The target is a WYL domain-containing protein.

Target sequence: MNVYEALAEMRRLSEEDRSFSFSFMSYNPTKGTSDGIVYVRRGVLRHRETKEHNKNADLIEGYTDLETGEPRRFYQPLLMTFNGQKLILV

Starting nanobody, numbered sequentially along the chain: EVQLVESGGGLVQAGGSLRLFCAASGFSISGYIMSWLRQAPGKRREWVAYIFSDGSANYADSVKDRFTISRDNAKNTVSLQMNSLKPEDTAIYFCARLNVKYRGPPPHYLDYWGQGTQVTVSS

Computed backbone of the complex, before any changes:
Amino acid sequence: MNVYEALAEMRRLSEEDRSFSFSFMSYNPTKGTSDGIVYVRRGVLRHRETKEHNKNADLIEGYTDLETGEPRRFYQPLLMTFNGQKLILV
Amino acid sequence: EVQLVESGGGLVQAGGSLRLFCAASGFSISGYIMSWLRQAPGKRREWVAYIFSDGSANYADSVKDRFTISRDNAKNTVSLQMNSLKPEDTAIYFCARLNVKYRGPPPHYLDYWGQGTQVTVSS
């Protein structure tokens, strides 16, 4: 499974109000640093709420961590696993 | 302006080792995730490794434990140490820059590529 396929499935599950597990490498592109791998046991992607098309040059996904309730974000190319499956970039 | 130039490819017997180099110009690699990809004859291009600015790395399963990616920000270079080479590793190897802000057709997050260096592993 590649990253694009996983993102599509994550979006589909989120629209059905179904959670999933995933992991990603955190990244600050301005400083070029990472705080390591973030593991999300139960998450859903945030809806396309009010944010229509002003979605940005960044390849950022917003999600809610259902174990903490906190809204968080990750970079699409840095997604590492989805429901226990290791992802390939292309 | 932005250039990535790969070198160090060649012919090597199975079980051997090679070290590839990628020289960057027109930008500083210190602010970017850098990567190696490869394309074997008749195959699709596949990723090999990424290296983050803090030196942490991620590898394809097929090369894990045999290949090591490293970066030298002072020399503006990325390298790939390839050990225990197999005929299946025969490919053109490309250095690429990952841009988490670029949007375009896949693979849209790799915005600059080198011309590649040939690695041939004979049995």

All structures and binding effects described here are computed rather than measured.

Q: In the binder's CDR2, Y50 rests against target L89 and S53 against target G32. Does Y50→L/S53→G make the binder stick better than the starting design, which serves as the first reference?

A: No, predicted binding is worse, and the variant has no reliable modelled placement. Losing an aromatic ring or loosening the loop with glycine could each be responsible.

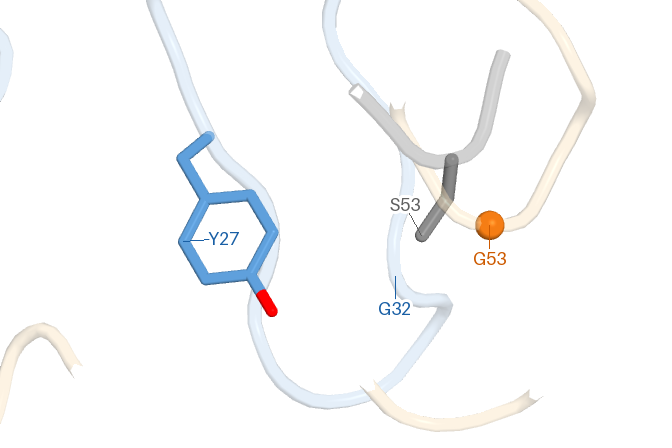
S53→G is shown near target Y27 and G32, with the old side chain gray, the new residue orange and target residues blue. These views use one predicted model apiece and draw its polar contacts as dashes; the text follows the consensus of the predictions, so the two can differ.

Q: Binder N99, in CDR3, only grazes target L59. Is N99→L worth pursuing for binding?

A: Yes, it is predicted to bind better and becomes the reference. The leucine merely brushes target L59 and P77, but binder Y102 and P107 gain backbone hydrogen bonds to target A57 and Y4, respectively. Binder P106 and H108 lose their hold on that tyrosine. The benefit probably comes from a resettled loop.

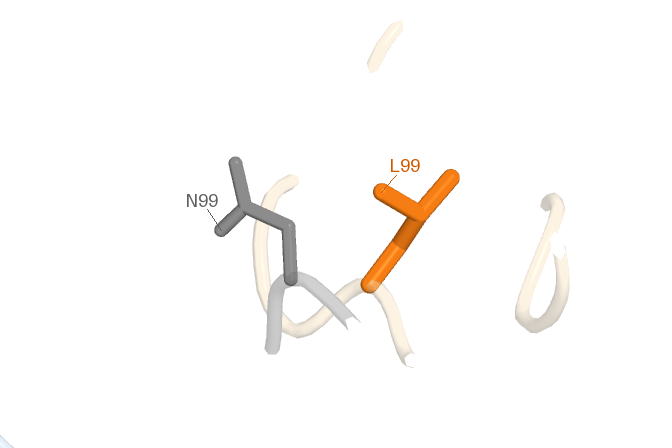
N99→L is shown with no target residue close enough to draw.

Q: Binder Y109, in CDR3, contacts target V3, Y4, L59, P77 and L89 and hydrogen-bonds to target Q76. True or false: Y109→L binds less tightly than the reference.

A: True, predicted binding is far weaker, with no dependable bound arrangement. Leucine is hydrophobic, but presumably cannot replace the broad ring and hydroxyl in this mostly nonpolar patch.

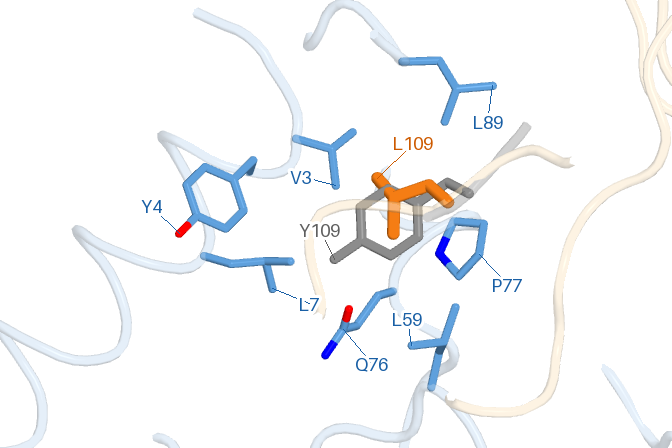
Y109→L is shown with target V3, Y4, L59, Q76, P77 and L89.

Q: Binder F52, in CDR2, lies against target M25, Y27 and S34. Binder K101, in CDR3, forms a salt bridge with target D58 and a hydrogen bond to the target's N56 backbone. Does F52→W/K101→L improve binding?

A: No, it is predicted to make binding much worse, and the binder's placement is uncertain. Tryptophan may crowd its site, while leucine cannot form the salt bridge; either could account for the loss.

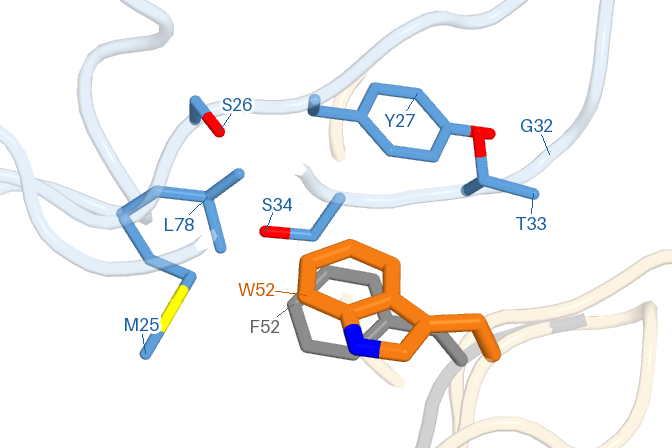
F52→W is shown with target M25, Y27, S34 and L78.

Q: In the reference's CDR2, Y50 touches target L78 and N58 touches target M25. Is Y50→D/N58→H worth pursuing?

A: No, it is expected to bind far worse, and no convincing complex emerges. Placing a charged aspartate beside a nonpolar leucine is plausibly costly, though the histidine may contribute.

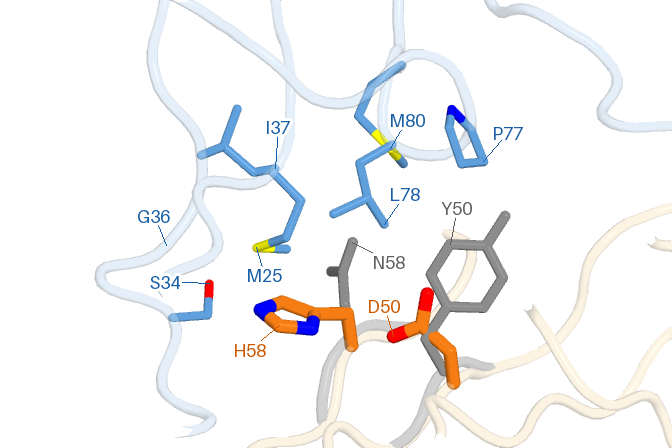
Y50→D/N58→H is laid onto the earlier design's pose, near target M25, S34, L78 and M80.

Q: Binder S53 meets target G32, while binder H108, in CDR3, only skims target Y4 and L59. True or false: S53→P/H108→K binds less tightly than the reference.

A: False; it is predicted to bind more tightly, and both mutations join N99→L in the reference. Contacts at the mutated positions stay the same, but binder S56 and N58 gain hydrogen bonds to target S34, and binder P107 settles against target Y4. Proline may steady CDR2, although its effect cannot be separated from the lysine's.

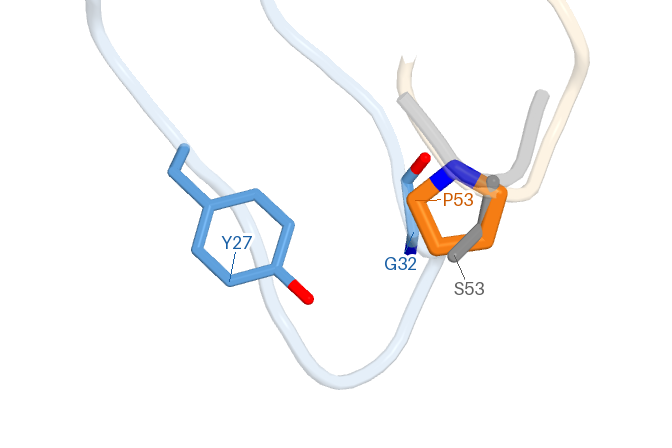
S53→P is shown with target Y27 and G32.

Q: Binder D54, in CDR2, touches target G32 and T33, with a backbone hydrogen bond to the glycine. Binder L98, in CDR3, sits against target P77 and L78. Does D54→F/L98→F make the binder stick better?

A: No, computed binding is much worse. Both phenylalanines still contact the target, but binder V100 loses its backbone hydrogen bond to target L59 and its contact with target Y75. Extra bulk at either position may displace CDR3.

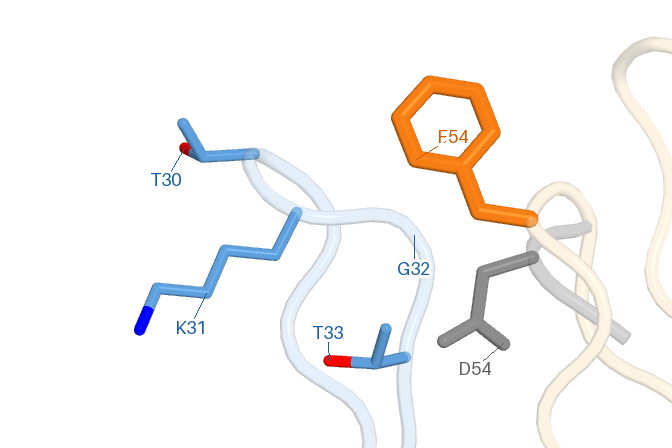
D54→F is shown with target T30, K31, G32 and T33.

Q: Binder V100, in CDR3, touches target Y75 and bonds to the target's L59 backbone, while binder Y109 fills the patch around target Y4 and Q76. Is V100→W/Y109→S worth pursuing?

A: No, it is predicted to bind far worse. The tryptophan only grazes target N56 and L59, and the serine makes no lasting contact. One is probably too large for its site and the other too small.

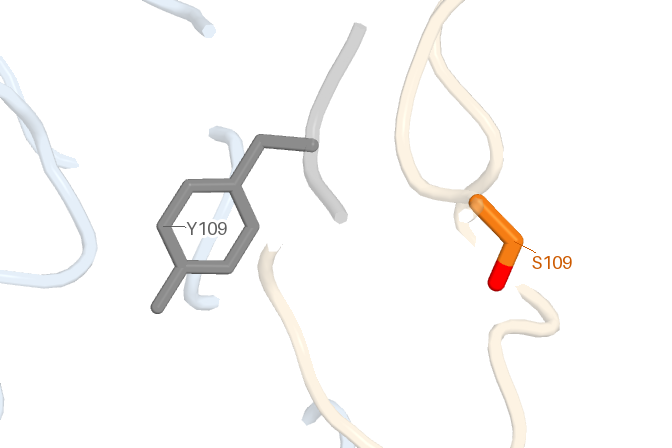
Y109→S is shown with the old binder laid onto the new pose and no target residue near enough to draw.

Q: Binder K101 lies against target N56 and pairs its charge with target D58. True or false: K101→W binds less tightly than the reference.

A: True, and the predicted loss is large. Tryptophan makes only glancing contact with target N56 and L59, and both the salt bridge and the backbone bond of binder V100 disappear. The charge pair likely helps hold this stretch of CDR3 in place.

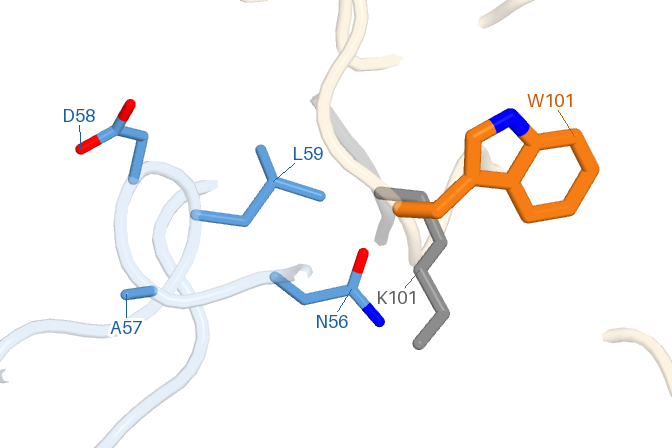
K101→W is shown with target N56, A57, D58 and L59.

Q: Binder N58 touches target M25 and hydrogen-bonds to target S34, while binder Y109 occupies the patch around target Y4 and Q76. Does N58→Y/Y109→G improve binding?

A: No, modelled binding is worse. The new tyrosine contacts target M25, S34 and G36, but the glycine offers only a backbone hydrogen bond to target Y4. Losing the ring at 109 probably outweighs anything gained in CDR2.

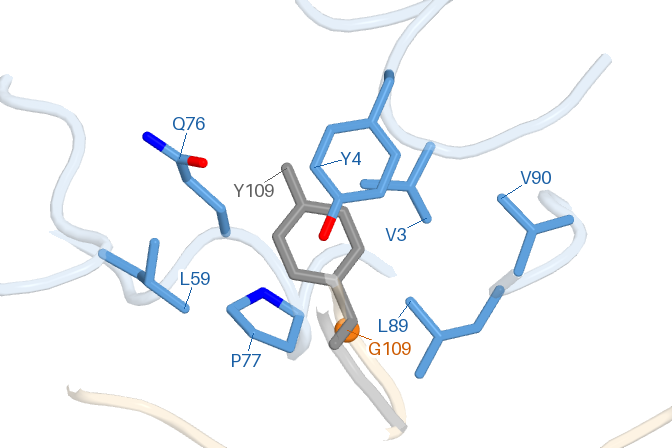
Y109→G is shown with target V3, Y4, L59, Q76 and P77.

Q: Binder L98 rests on target P77 and L78. Is L98→V worth pursuing for binding?

A: Yes, it is predicted to bind far better and is carried into the reference. Valine scarcely reaches those residues, while binder N58 gains contact with target G36 and binder K101 packs less against target D58. The contacts do not explain so large a gain; perhaps a shorter side chain lets the loops seat more comfortably.

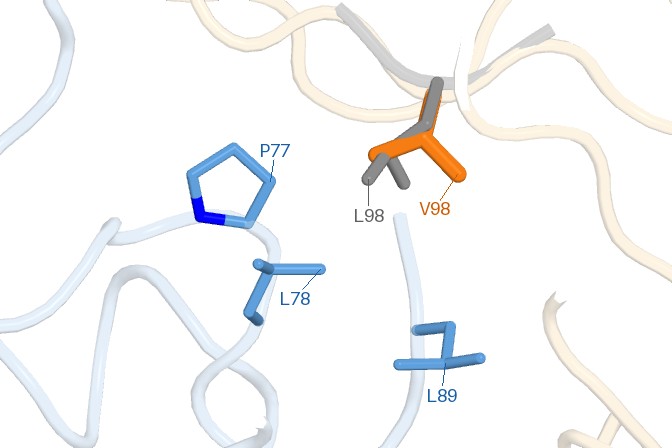
L98→V is shown with target P77, L78 and L89.

Q: Binder I33, in CDR1, nestles against target Y27 and L78. True or false: I33→L binds less tightly than the reference.

A: True, predicted binding is much weaker. Leucine touches the same residues, although binder N58 loses contact with target G36. That hardly explains the size of the drop, which may reflect a need for isoleucine's particular branching.

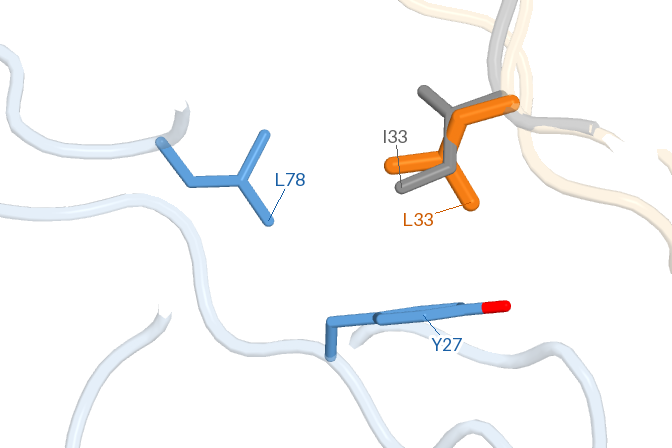
I33→L is shown with target Y27 and L78.

Q: Binder V100 now contacts target Y27 and Y75 and keeps its backbone bond to target L59. Does V100→L make the binder stick better?

A: No, it is expected to make binding worse. Leucine keeps these interactions and also reaches target P77, while binder P53 gains target Y27. The contacts give no reason for the loss, but the longer side chain may fit with some strain.

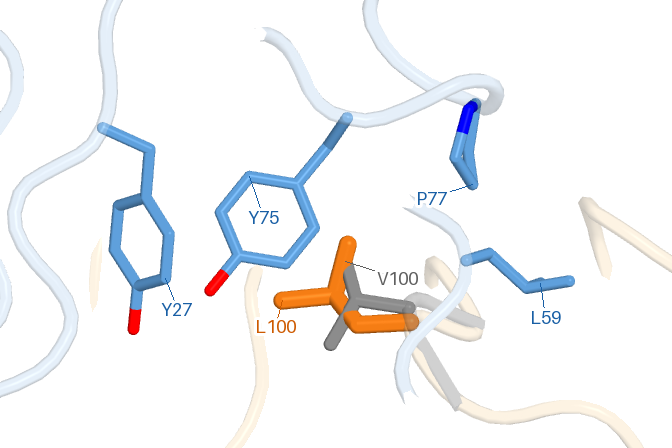
V100→L is shown with target Y27, L59, Y75 and P77.

Q: Binder S56, in CDR2, hydrogen-bonds to the backbone of target S34. Is S56→R worth pursuing?

A: No, it is computed to bind far worse. Arginine gives up that bond and lies against target M25. In the binder's framework, D61 gains a salt bridge to target K86, but R44 loses target I88 and W47 loses target M25 and M80. The long side chain may tilt the whole binder.

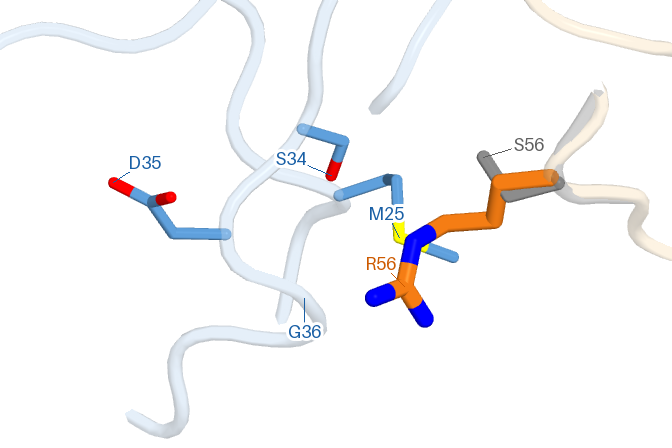
S56→R is shown near target M25, S34, D35 and G36, with the old binder laid onto the new pose.

Q: Binder V100 sits against target Y27 and Y75, its backbone bonded to target L59. True or false: V100→G binds less tightly than the reference.

A: True, by a wide predicted margin. Glycine trades those interactions for a backbone hydrogen bond to target Y75, and contacts in CDR1 and CDR2 also slip. Together with the leucine variant, this suggests a site sized for valine.

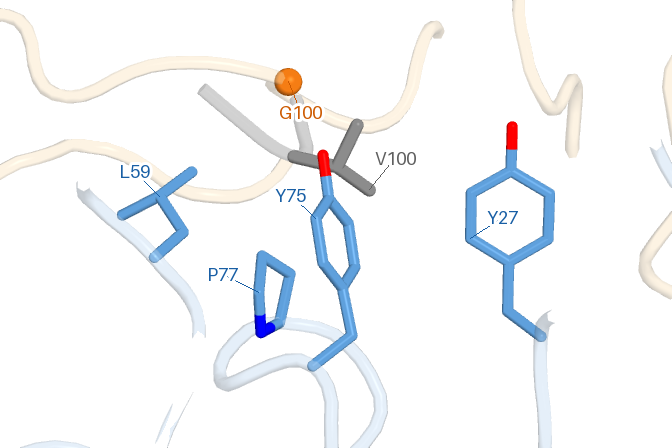
V100→G is shown with target Y27, L59, Y75 and P77.

Q: Binder F52 is surrounded by target M25, Y27, S34 and L78. Does F52→Q improve binding?

A: No, predicted binding is much worse. Glutamine touches target Y27, T33 and S34 but loses the nonpolar M25 and L78, and binder S56 and N58 lose their hydrogen bonds to target S34. The phenyl ring likely both covers hydrophobic surface and positions its polar neighbours.

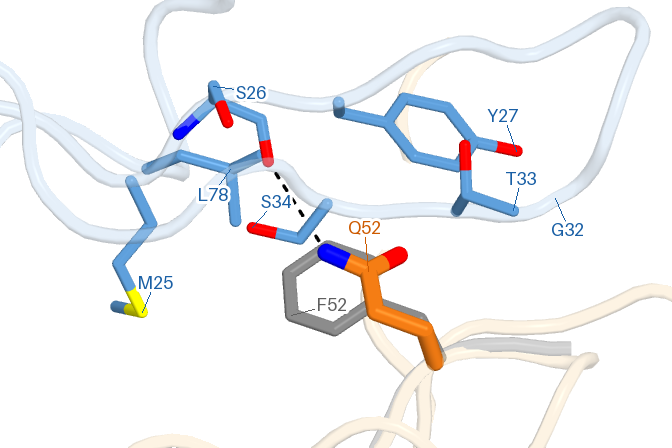
F52→Q is shown with target M25, Y27, T33, S34 and L78.

Q: Binder Y102, in CDR3, leans on target L59 and shares a backbone bond with target A57. Binder Y109 contacts target V3, Y4, L59, Q76 and P77. Is Y102→A/Y109→L worth pursuing?

A: No, it is expected to bind far worse. The backbone bond survives and leucine keeps much of the patch, but both positions lose target L59, and the hydrogen bond to target Q76 goes. Y109→L alone is damaging in an earlier reference, so the alanine's share is unclear.

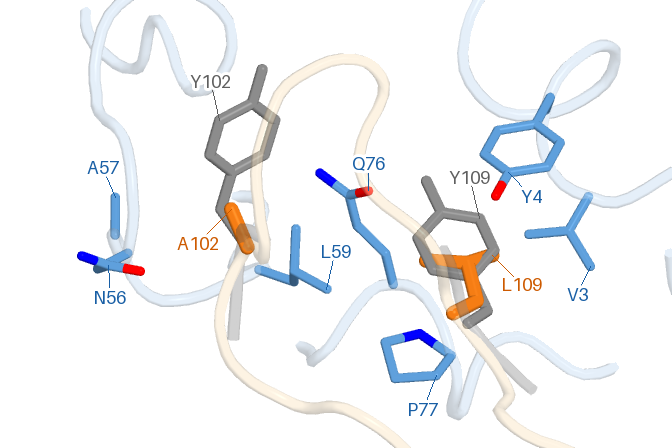
Y102→A/Y109→L is shown with target Y4, A57, L59, Q76 and P77.

Q: Binder F52 fits among target M25, Y27, S34 and L78, and binder L110, in CDR3, touches target L89 and V90. True or false: F52→Y/L110→K binds less tightly than the reference.

A: True, predicted binding is far weaker, with no trustworthy bound structure. Both mutations bring polar groups to largely hydrophobic surfaces, where shedding water may be costly. Neither is tested alone.

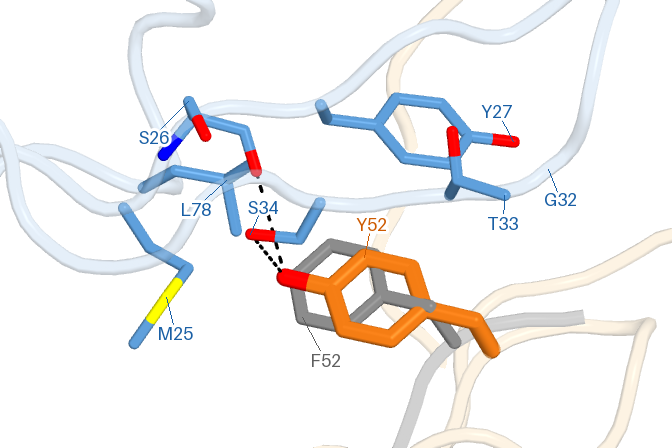
F52→Y is shown with target M25, Y27, S34 and L78.

Q: Binder N58 touches target M25 and G36 and hydrogen-bonds to target S34. Binder P107, in CDR3, touches target L59 and bonds through its backbone to target Y4. Does N58→P/P107→L make the binder stick better?

A: No, computed binding is much worse. The leucine retains its position's interactions and adds packing against target Y4, but the new proline keeps only target M25. The missing hydrogen bond or altered backbone geometry in either loop may be responsible.

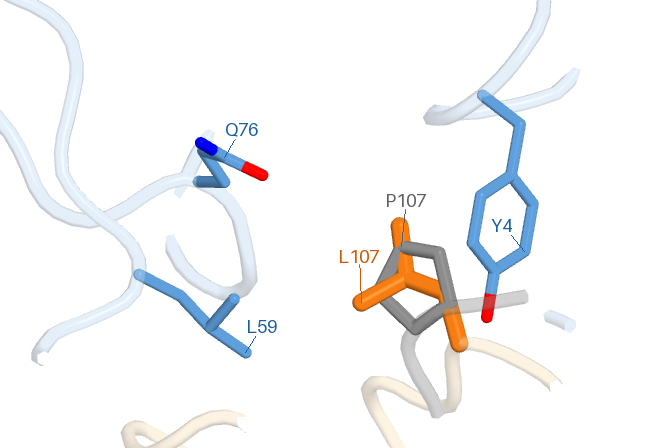
P107→L is shown with target Y4, L59 and Q76.

The best design overall carries S53→P/L98→V/N99→L/H108→K. It is predicted to bind far better than the start, with a confidently modelled interface.

Final sequence: EVQLVESGGGLVQAGGSLRLFCAASGFSISGYIMSWLRQAPGKRREWVAYIFPDGSANYADSVKDRFTISRDNAKNTVSLQMNSLKPEDTAIYFCARVLVKYRGPPPKYLDYWGQGTQVTVSS

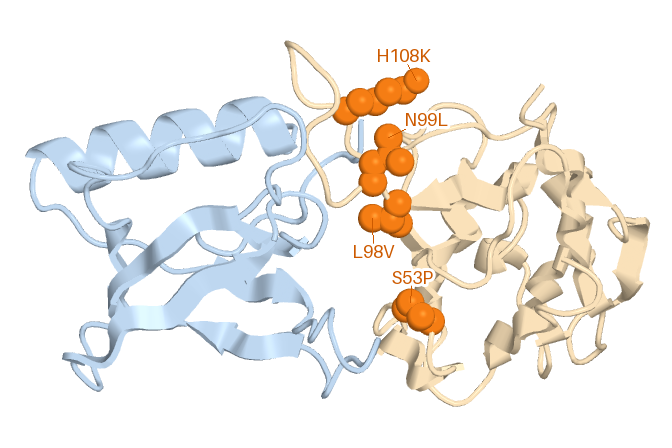
The final complex is shown with the target pale blue, the binder pale orange and the side chains that differ from the start as orange spheres.

The predictions favor a binder that covers the target's hydrophobic patches with closely fitted side chains. Around target M25, Y27 and L78, that means isoleucine at binder position 33 and phenylalanine at 52, with the small polar S56 and N58 bonding to target S34. In CDR3, they favor valine at 100 against target Y27 and Y75, a positive lysine at 101 opposite target D58, and tyrosine at 109 among target Y4, L59, Q76 and P77. Backbone hydrogen bonds from binder positions 100, 102 and 107 support this loop in the model.

Positions with little direct contact matter too: the predictions prefer valine at binder position 98, leucine at 99, and proline at 53 paired with lysine at 108. They disfavor removing the rings at 52 or 109, resizing 100, and putting arginine at 56 or tryptophan at 101. Even a conservative mutation that keeps or adds contacts, as at 33 or 100, can weaken predicted binding.